# Fitting a helical minibinder to the loops of Blc

How does a small helical protein cover an oily surface that has charges scattered around it? That is the problem posed by this site on the outer membrane lipoprotein Blc. It is built mostly from loops, where phenylalanine, isoleucine and tryptophan lie near lysine, arginine and aspartate. A binder has to shield the first group from water while leaving the second solvated or paired.

Target sequence: MTSLVSRLGRMAFAILPLAACSATAPTVPRASHVDMARYMGDWYVIASIPSRFEKGATNAIESYRMAPDGTVETTFRYRKDNASGALKTMHATGFAHPETRNAVWGMQFIWPIKAQYVIAWIDPEYRFVIVARDKRDYVWVMARTPTVSDADYKALAARVVEMGYDSQALKRVPQQWPEPKAE

Starting minibinder, 63 residues: QEIDIEKAYDEFERLWKQSAKKNGISPKEPGLTPEELKKILKDLVAQGMSKESIKPVLHFLGQ

Computed backbone of the complex, before any changes:
């Protein structure tokens, strides 16, 4: 029972616990590979830890399109406070990094800054995605449909917590479709 | 004092681009160096932008 040397030697990474005093890893997970063509199109935001610009968002959608120059045209739209609220739209240019197999992008909202954008997990059938940042300031849980089952949501929320986010900070984003007709 | 976050974003974008050009700052990822950031923030404050308006935009940009 006291002879753990050969076991620790065989598990070279088992020595890591002795060196690690941090409770949280410095980076969030990265998806192993992202197929850009499959990723394009619309993603409904199901839950987020939102920025101040998206606080109170209803019907939030992230839309991605490959531009001819290989960048990603990004449009984020939502209704403020409820499905009848003011339409808000933000634009950005995405720069996917091939050396990360497209899991990490630079997202340019205001030149010359490219904010970090991490595809931390993506469903094998591209039905769900979790977009995160290593600072763990924001996270977006997105789906191809405006609603997800309770079981799927529970699993997605558990993944967000596993990445080191505070579960109490994660907020559901209302998705109420169709939207009321504008007068 | 209440902050109009959309107005703050627009003012920040205009002044920020102006300052970045003035200081010869090239595109950066994931953010500016501390020295570059200090130069631009000094310019924004000098142009009358409040810290309360600057902070939420910086945080959103990952700065």
């Amino acid at each position: 029972m006291t002879s753990l040397v050969s076991r620790l030697g065989r598990m070279a990474f088992a020595i890591l616990p002795l060196a690690a005093c941090s409770a949280t890893a410095p980076t969030v997970p990265r998806a192993s590979h992202v197929d850009m063509a499959r990723y394009m199109g619309d993603w409904y935001v199901i839950a987020s830890i939102p920025s101040r610009f998206e606080k109170g968002a209803t019907n939030a959608i992230e839309s991605y399109r490959m531009a001819p120059d290989g960048t990603v045209e990004t449009t984020f739209r939502y209704r403020k406070d409820n499905a009848s609220g003011a339409l808000k739209t933000m634009h950005a240019t995405g720069f996917a990094h091939p050396e990360t197999r497209n899991a990490v992008w630079g997202m340019q909202f205001i030149w010359p800054i490219k904010a970090q954008y991490v595809i931390a997990w993506i469903d094998p059938e591209y039905r769900f995605v979790i977009v995160a940042r290593d600072k763990r300031d924001y996270v977006w849980v997105m789906a191809r449909t405006p609603t997800v089952s309770d079981a799927d949501y529970k699993a997605l929320a558990a993944r967000v917590v596993e990445m080191g986010y505070d579960s109490q900070a994660l907020k559901r984003v209302p998705q109420q479709w169709p939207e009321p007709k504008a007068e | 004092q209440e902050i109009d976050i959309e107005k703050a974003y627009d003012e920040f974008e205009r002044l920020w681009k102006q300052s970045a050009k003035k200081n010869g700052i090239s595109p950066k990822e994931p953010g500016l160096t501390p020295e570059e950031l200090k130069k631009i923030l000094k310019d924004l404050v000098a142009q009358g932008m409040s810290k309360e308006s600057i902070k939420p935009v910086l945080h959103f940009l990952g700065q």

All structures and binding outcomes described here were computed rather than measured. Each mutant was made from the best sequence so far, the working design, and ranked against it.

## I5L and P30W

The first mutant changed I5 in helix 1, which rested against target R52 and F53, and the loop residue P30, which grazed target K114. Against the working design, the pair likely lost on binding by a wide margin. No reliable bound structure emerged, so neither the reshaped side chain nor the bulky replacement for proline could be singled out.

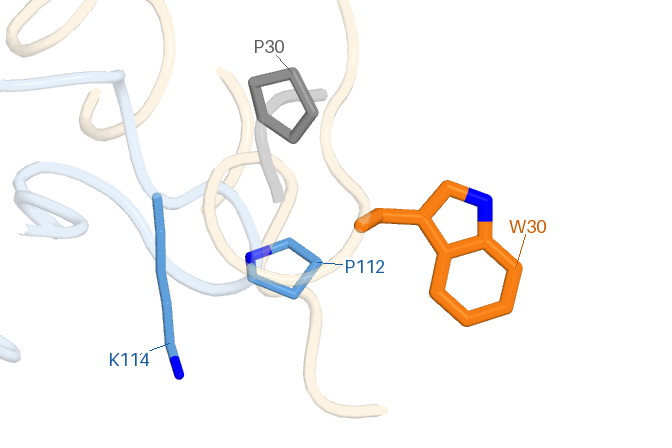
P30W laid onto the earlier design's pose near target P112 and K114, with the old side chain gray, the new one orange and target residues blue. In every panel, a dashed line is a polar contact in that particular model; a bond that most other predictions lack is treated as absent in the text.

## L61F

In helix 3, L61 sat against a hydrophobic cluster of target F109, I110 and I113. The complex bearing L61F was likely looser than with the working design. Phenylalanine reached the same three residues, so the contacts did not explain the loss. A flat, rigid ring may fit this cluster less well than leucine, which stayed.

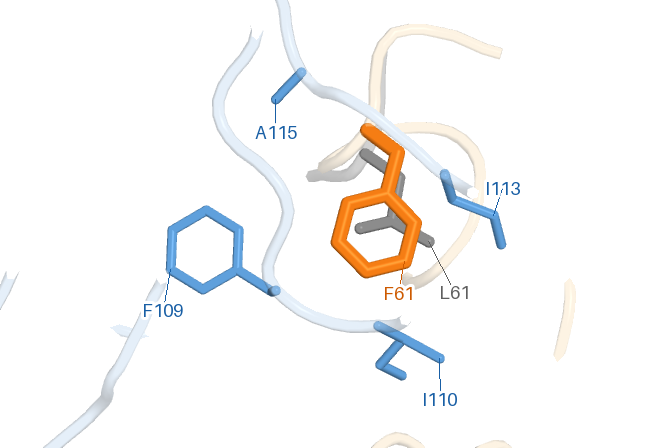
L61F with target F109, I110, I113 and A115.

## E29R and L61I

The binder's loop residue E29 hydrogen-bonded to target H97 and lay against target K114. This mutant reversed its charge and also put isoleucine in place of L61 at the hydrophobic cluster. The sequence was predicted to bind far more loosely and was dropped. It could not be placed on Blc with confidence. Isoleucine branches close to the backbone and may have suited the helix poorly, but its effect was not isolated.

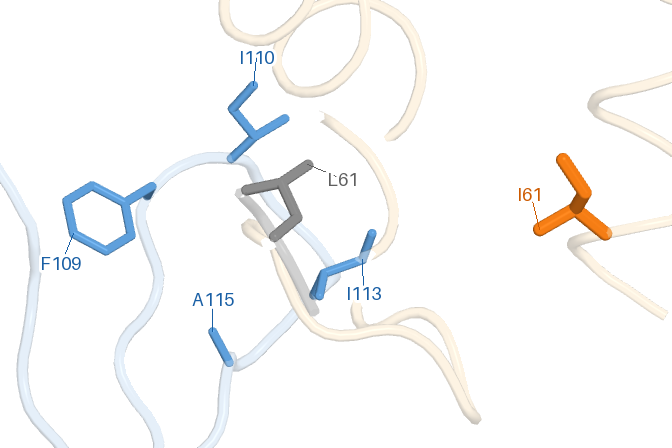
L61I laid onto the earlier design's pose, with target F109, I110, I113 and A115.

## I5M and E29R

Here the same reversal at E29, the partner of target H97 and K114, accompanied methionine in place of I5, beside target R52 and F53. After these substitutions, predicted affinity was higher, and both entered the working design.

M5 kept both neighbors, perhaps adapting to them with its flexible chain. R29 gave up the glutamate's contacts and only brushed target W111. Neither substitution could claim the credit alone, although the tolerance for arginine here cast more suspicion on L61I in the previous mutant.

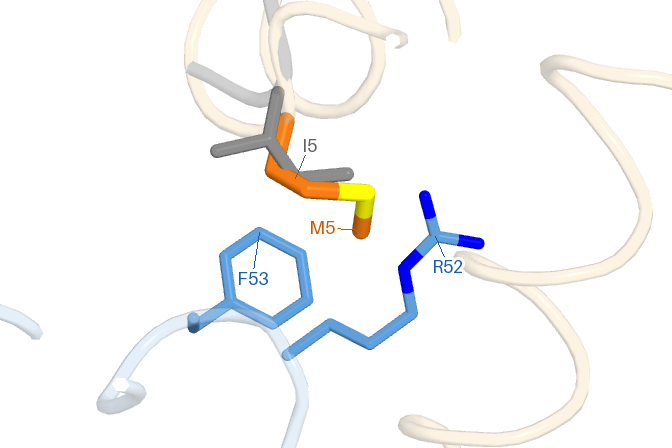
I5M with target R52 and F53.

## E13Y

E13, in helix 1, leaned on target I110. The binder with E13Y was expected to bind far less avidly than the working design and was set aside. With no dependable model of the complex, the cause remained uncertain, but a broad aromatic ring may not fit where the slender glutamate did.

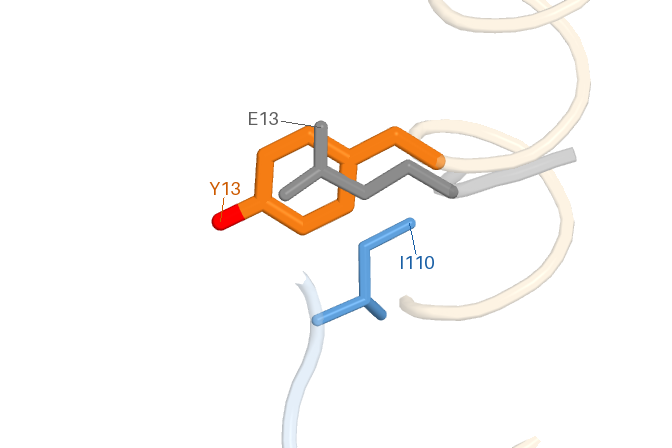
E13Y with target I110.

## E6D and L32W

E6 in helix 1 formed a salt bridge with target K88, while the binder's loop residue L32 touched target P112. Shortening the first and enlarging the second likely lost heavily on binding, and neither substitution was kept. The bound arrangement was unresolved. Aspartate might have fallen short of the lysine, tryptophan might have crowded the target loop, or both.

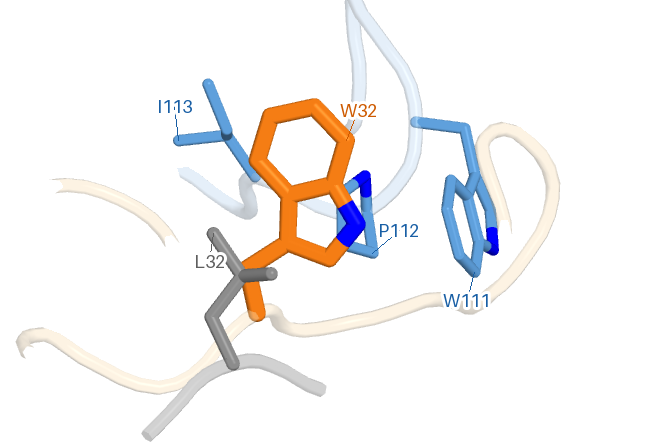
L32W laid onto the earlier design's pose, with target W111, P112 and I113.

## E13K

This mutant reversed the charge of E13, the helix 1 neighbor of target I110. The resulting complex was likely tighter than with the working design, and K13 was carried forward.

Lysine still lay against target I110 and made no new salt bridge. Elsewhere, binder L61 lost its contact with target I110 and a backbone hydrogen bond to target A115, so the contacts offered no clear reason for the gain. Lysine's methylene chain may cover the isoleucine well while its charged tip stays in water.

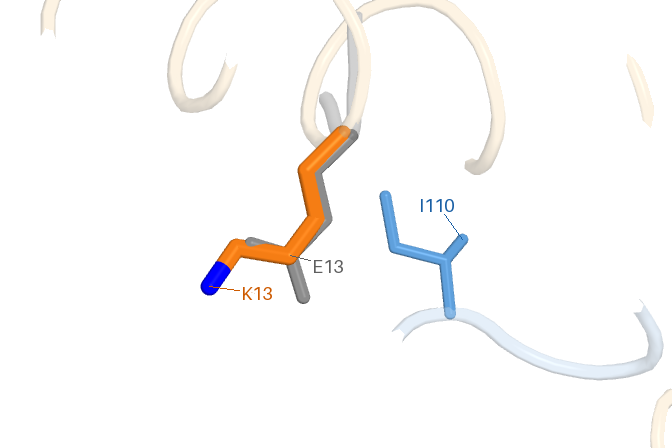
E13K with target I110.

## K13L

Leucine then replaced K13, again beside target I110. The sequence containing K13L was predicted to bind much more loosely, so lysine remained.

L13 still touched target I110, but the surrounding interface shifted. Binder R29 and V57 gained contacts with target W111 and F53, respectively, and binder L61 regained its backbone bond to target A115. Meanwhile, binder Y9 and F12 came away from target I110, and binder G62 lost its backbone hydrogen bond to target K135. Together with the tyrosine result, this suggested that position 13 suits a flexible chain with a charged end, despite its oily neighbor.

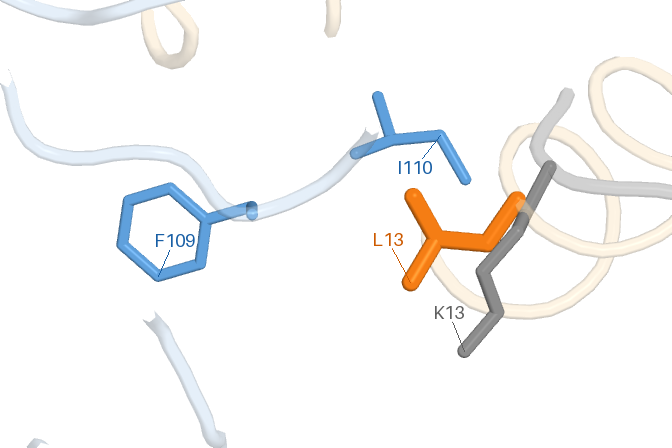
K13L with target F109 and I110.

## I3T

Near the binder's N terminus, I3 made only glancing contact with target R52. After I3T, predicted affinity was about the same, and the working design stood. Threonine had no lasting contact with Blc, consistent with a peripheral position that contributes little.

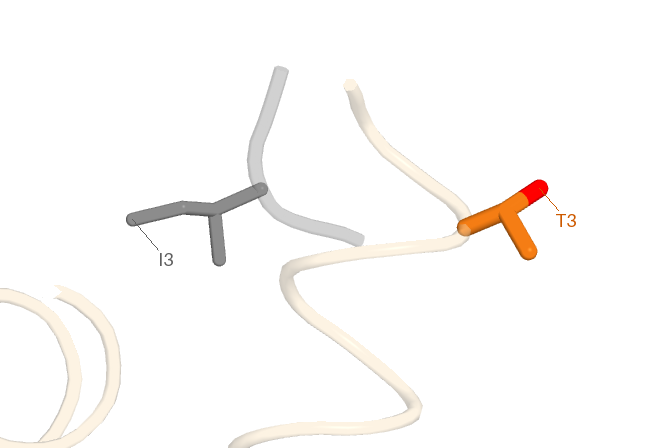
I3T with the old binder laid onto the new pose and no target residue close enough to draw.

## L37F

L37 sat in helix 2 without any consistent contact with Blc. The binder with L37F was expected to bind more avidly and became the working design. F37 reached target I113, and binder F12 gained a contact with that residue too. The larger side chain probably spanned a gap that leucine could not, helping to enclose the target isoleucine.

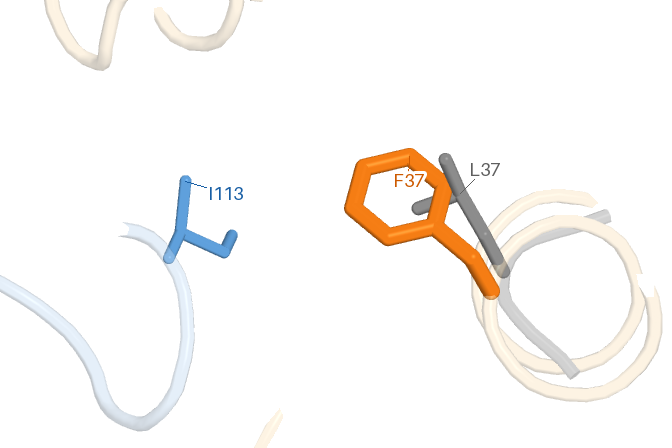
L37F with target I113.

## E6I

This substitution removed the charge from E6, the helix 1 residue paired with target K88. Against the working design, E6I likely lost on binding, so glutamate was retained. Isoleucine only skimmed target F53 and Y78, apparently too little to repay the lost salt bridge and packing against the lysine.

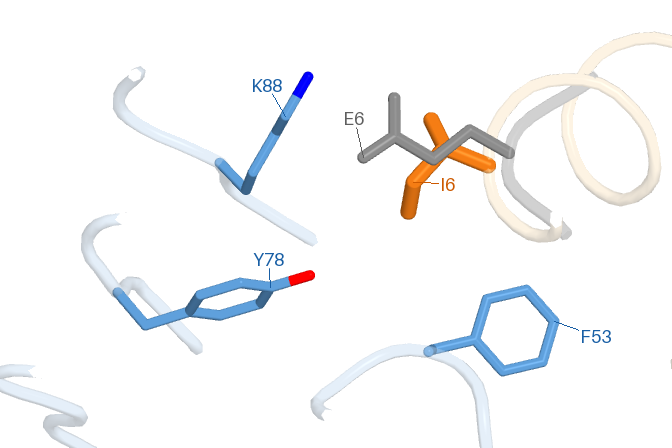
E6I with target F53, Y78 and K88.

## S26T and Q63I

The binder's loop residue S26 lightly touched target W111. Its terminal Q63 lay against target I113 and made a backbone hydrogen bond to target K135. The complex bearing both substitutions was likely far looser, and the pair was discarded.

T26 still grazed the tryptophan and I63 still met target I113, but the hydrogen bond disappeared, as did the contact between binder F12 and target I113. A disturbed C terminus was a plausible cause, though a role for S26T could not be excluded.

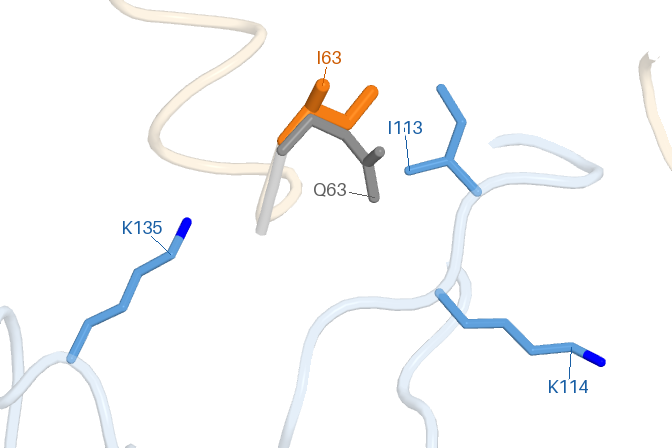
Q63I with target I113, K114 and K135.

## P27V

P27, in the loop after helix 1, rested on target W111 and made a backbone hydrogen bond to it. The sequence containing P27V was predicted to bind with essentially unchanged tightness, so proline stayed. Valine preserved both interactions, suggesting that neither depended on the proline ring.

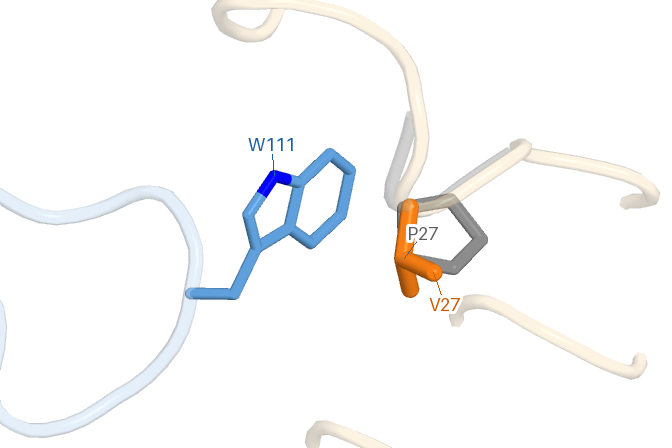
P27V with target W111.

## A20L

A20, late in helix 1, had touched target P112 in the starting design but by now had no stable contact with Blc. After A20L, computed affinity was higher, and the substitution joined the working design. Leucine extended to target W111, and binder R29 also settled against that ring. The added reach probably buried more of the tryptophan than alanine's methyl group could.

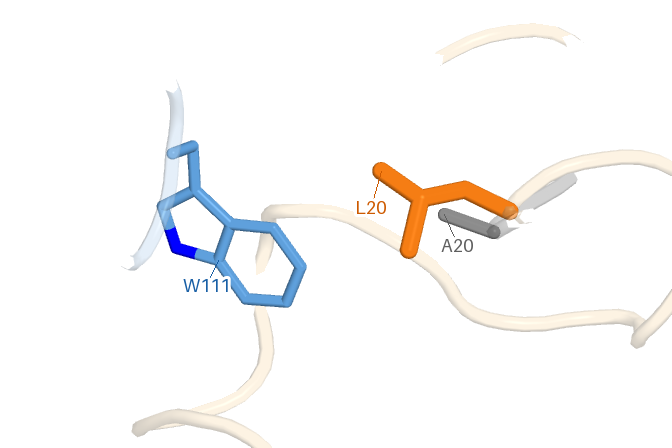
A20L with target W111.

## P27I

With L20 in place, isoleucine replaced P27, which still held target W111 through packing and a backbone hydrogen bond. This binder was expected to bind about as avidly as the working design and was not adopted. Both interactions survived, as they had with valine, and the extra bulk seemed to add nothing.

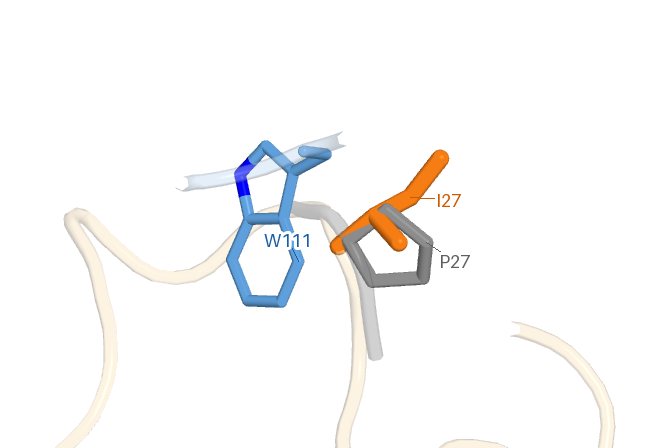
P27I with target W111.

## What Blc asks of a binder

The best design overall carried I5M, E13K, A20L, E29R and L37F. It ranked far above the start in predicted binding, and its interface was modelled with confidence.

Final sequence: QEIDMEKAYDEFKRLWKQSLKKNGISPKRPGLTPEEFKKILKDLVAQGMSKESIKPVLHFLGQ

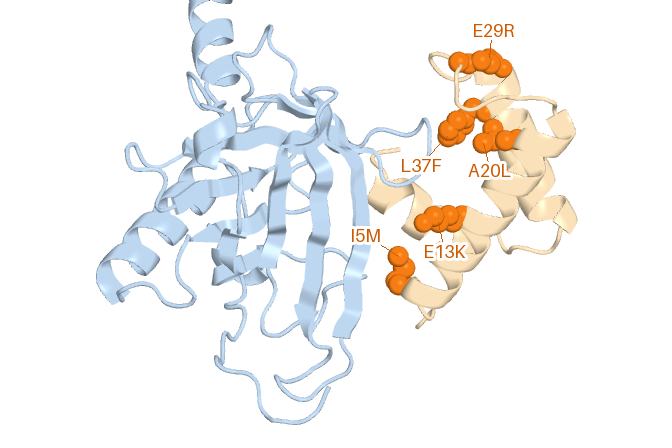
The final complex, with the target pale blue, the binder pale orange and side chains that differ from the start as orange spheres.

The predictions favored broad hydrophobic coverage of the target loop from F109 to I113. Binder Y9, F12, W16, F37 and L61 covered its isoleucines, while binder L20, I25, P27, R29 and L32 gathered around target W111. Binder M5, Y9 and F60 met target F53. Larger hydrophobic side chains were favored at binder positions 20 and 37, which had lacked steady contact, and proline, valine and isoleucine served about equally at 27.

Polar contacts completed the favored interface. Glutamate at binder position 6 paired with target K88, binder H59 hydrogen-bonded to target D137, and the binder's C-terminal backbone bonded to target R133 and K135. At binder position 13, lysine was the preferred residue of those tried.

The predictions argued against leucine or tyrosine at 13, phenylalanine at 61, and trading the salt bridge at 6 for isoleucine. I5L, P30W, L61I, E6D, L32W, S26T and Q63I appeared only in losing pairs, so each remained merely suspect. Overall, the predictions favored adding hydrophobic bulk where a side chain fell short of Blc, while keeping charged residues at 6 and 13 and leaving the C-terminal contacts intact.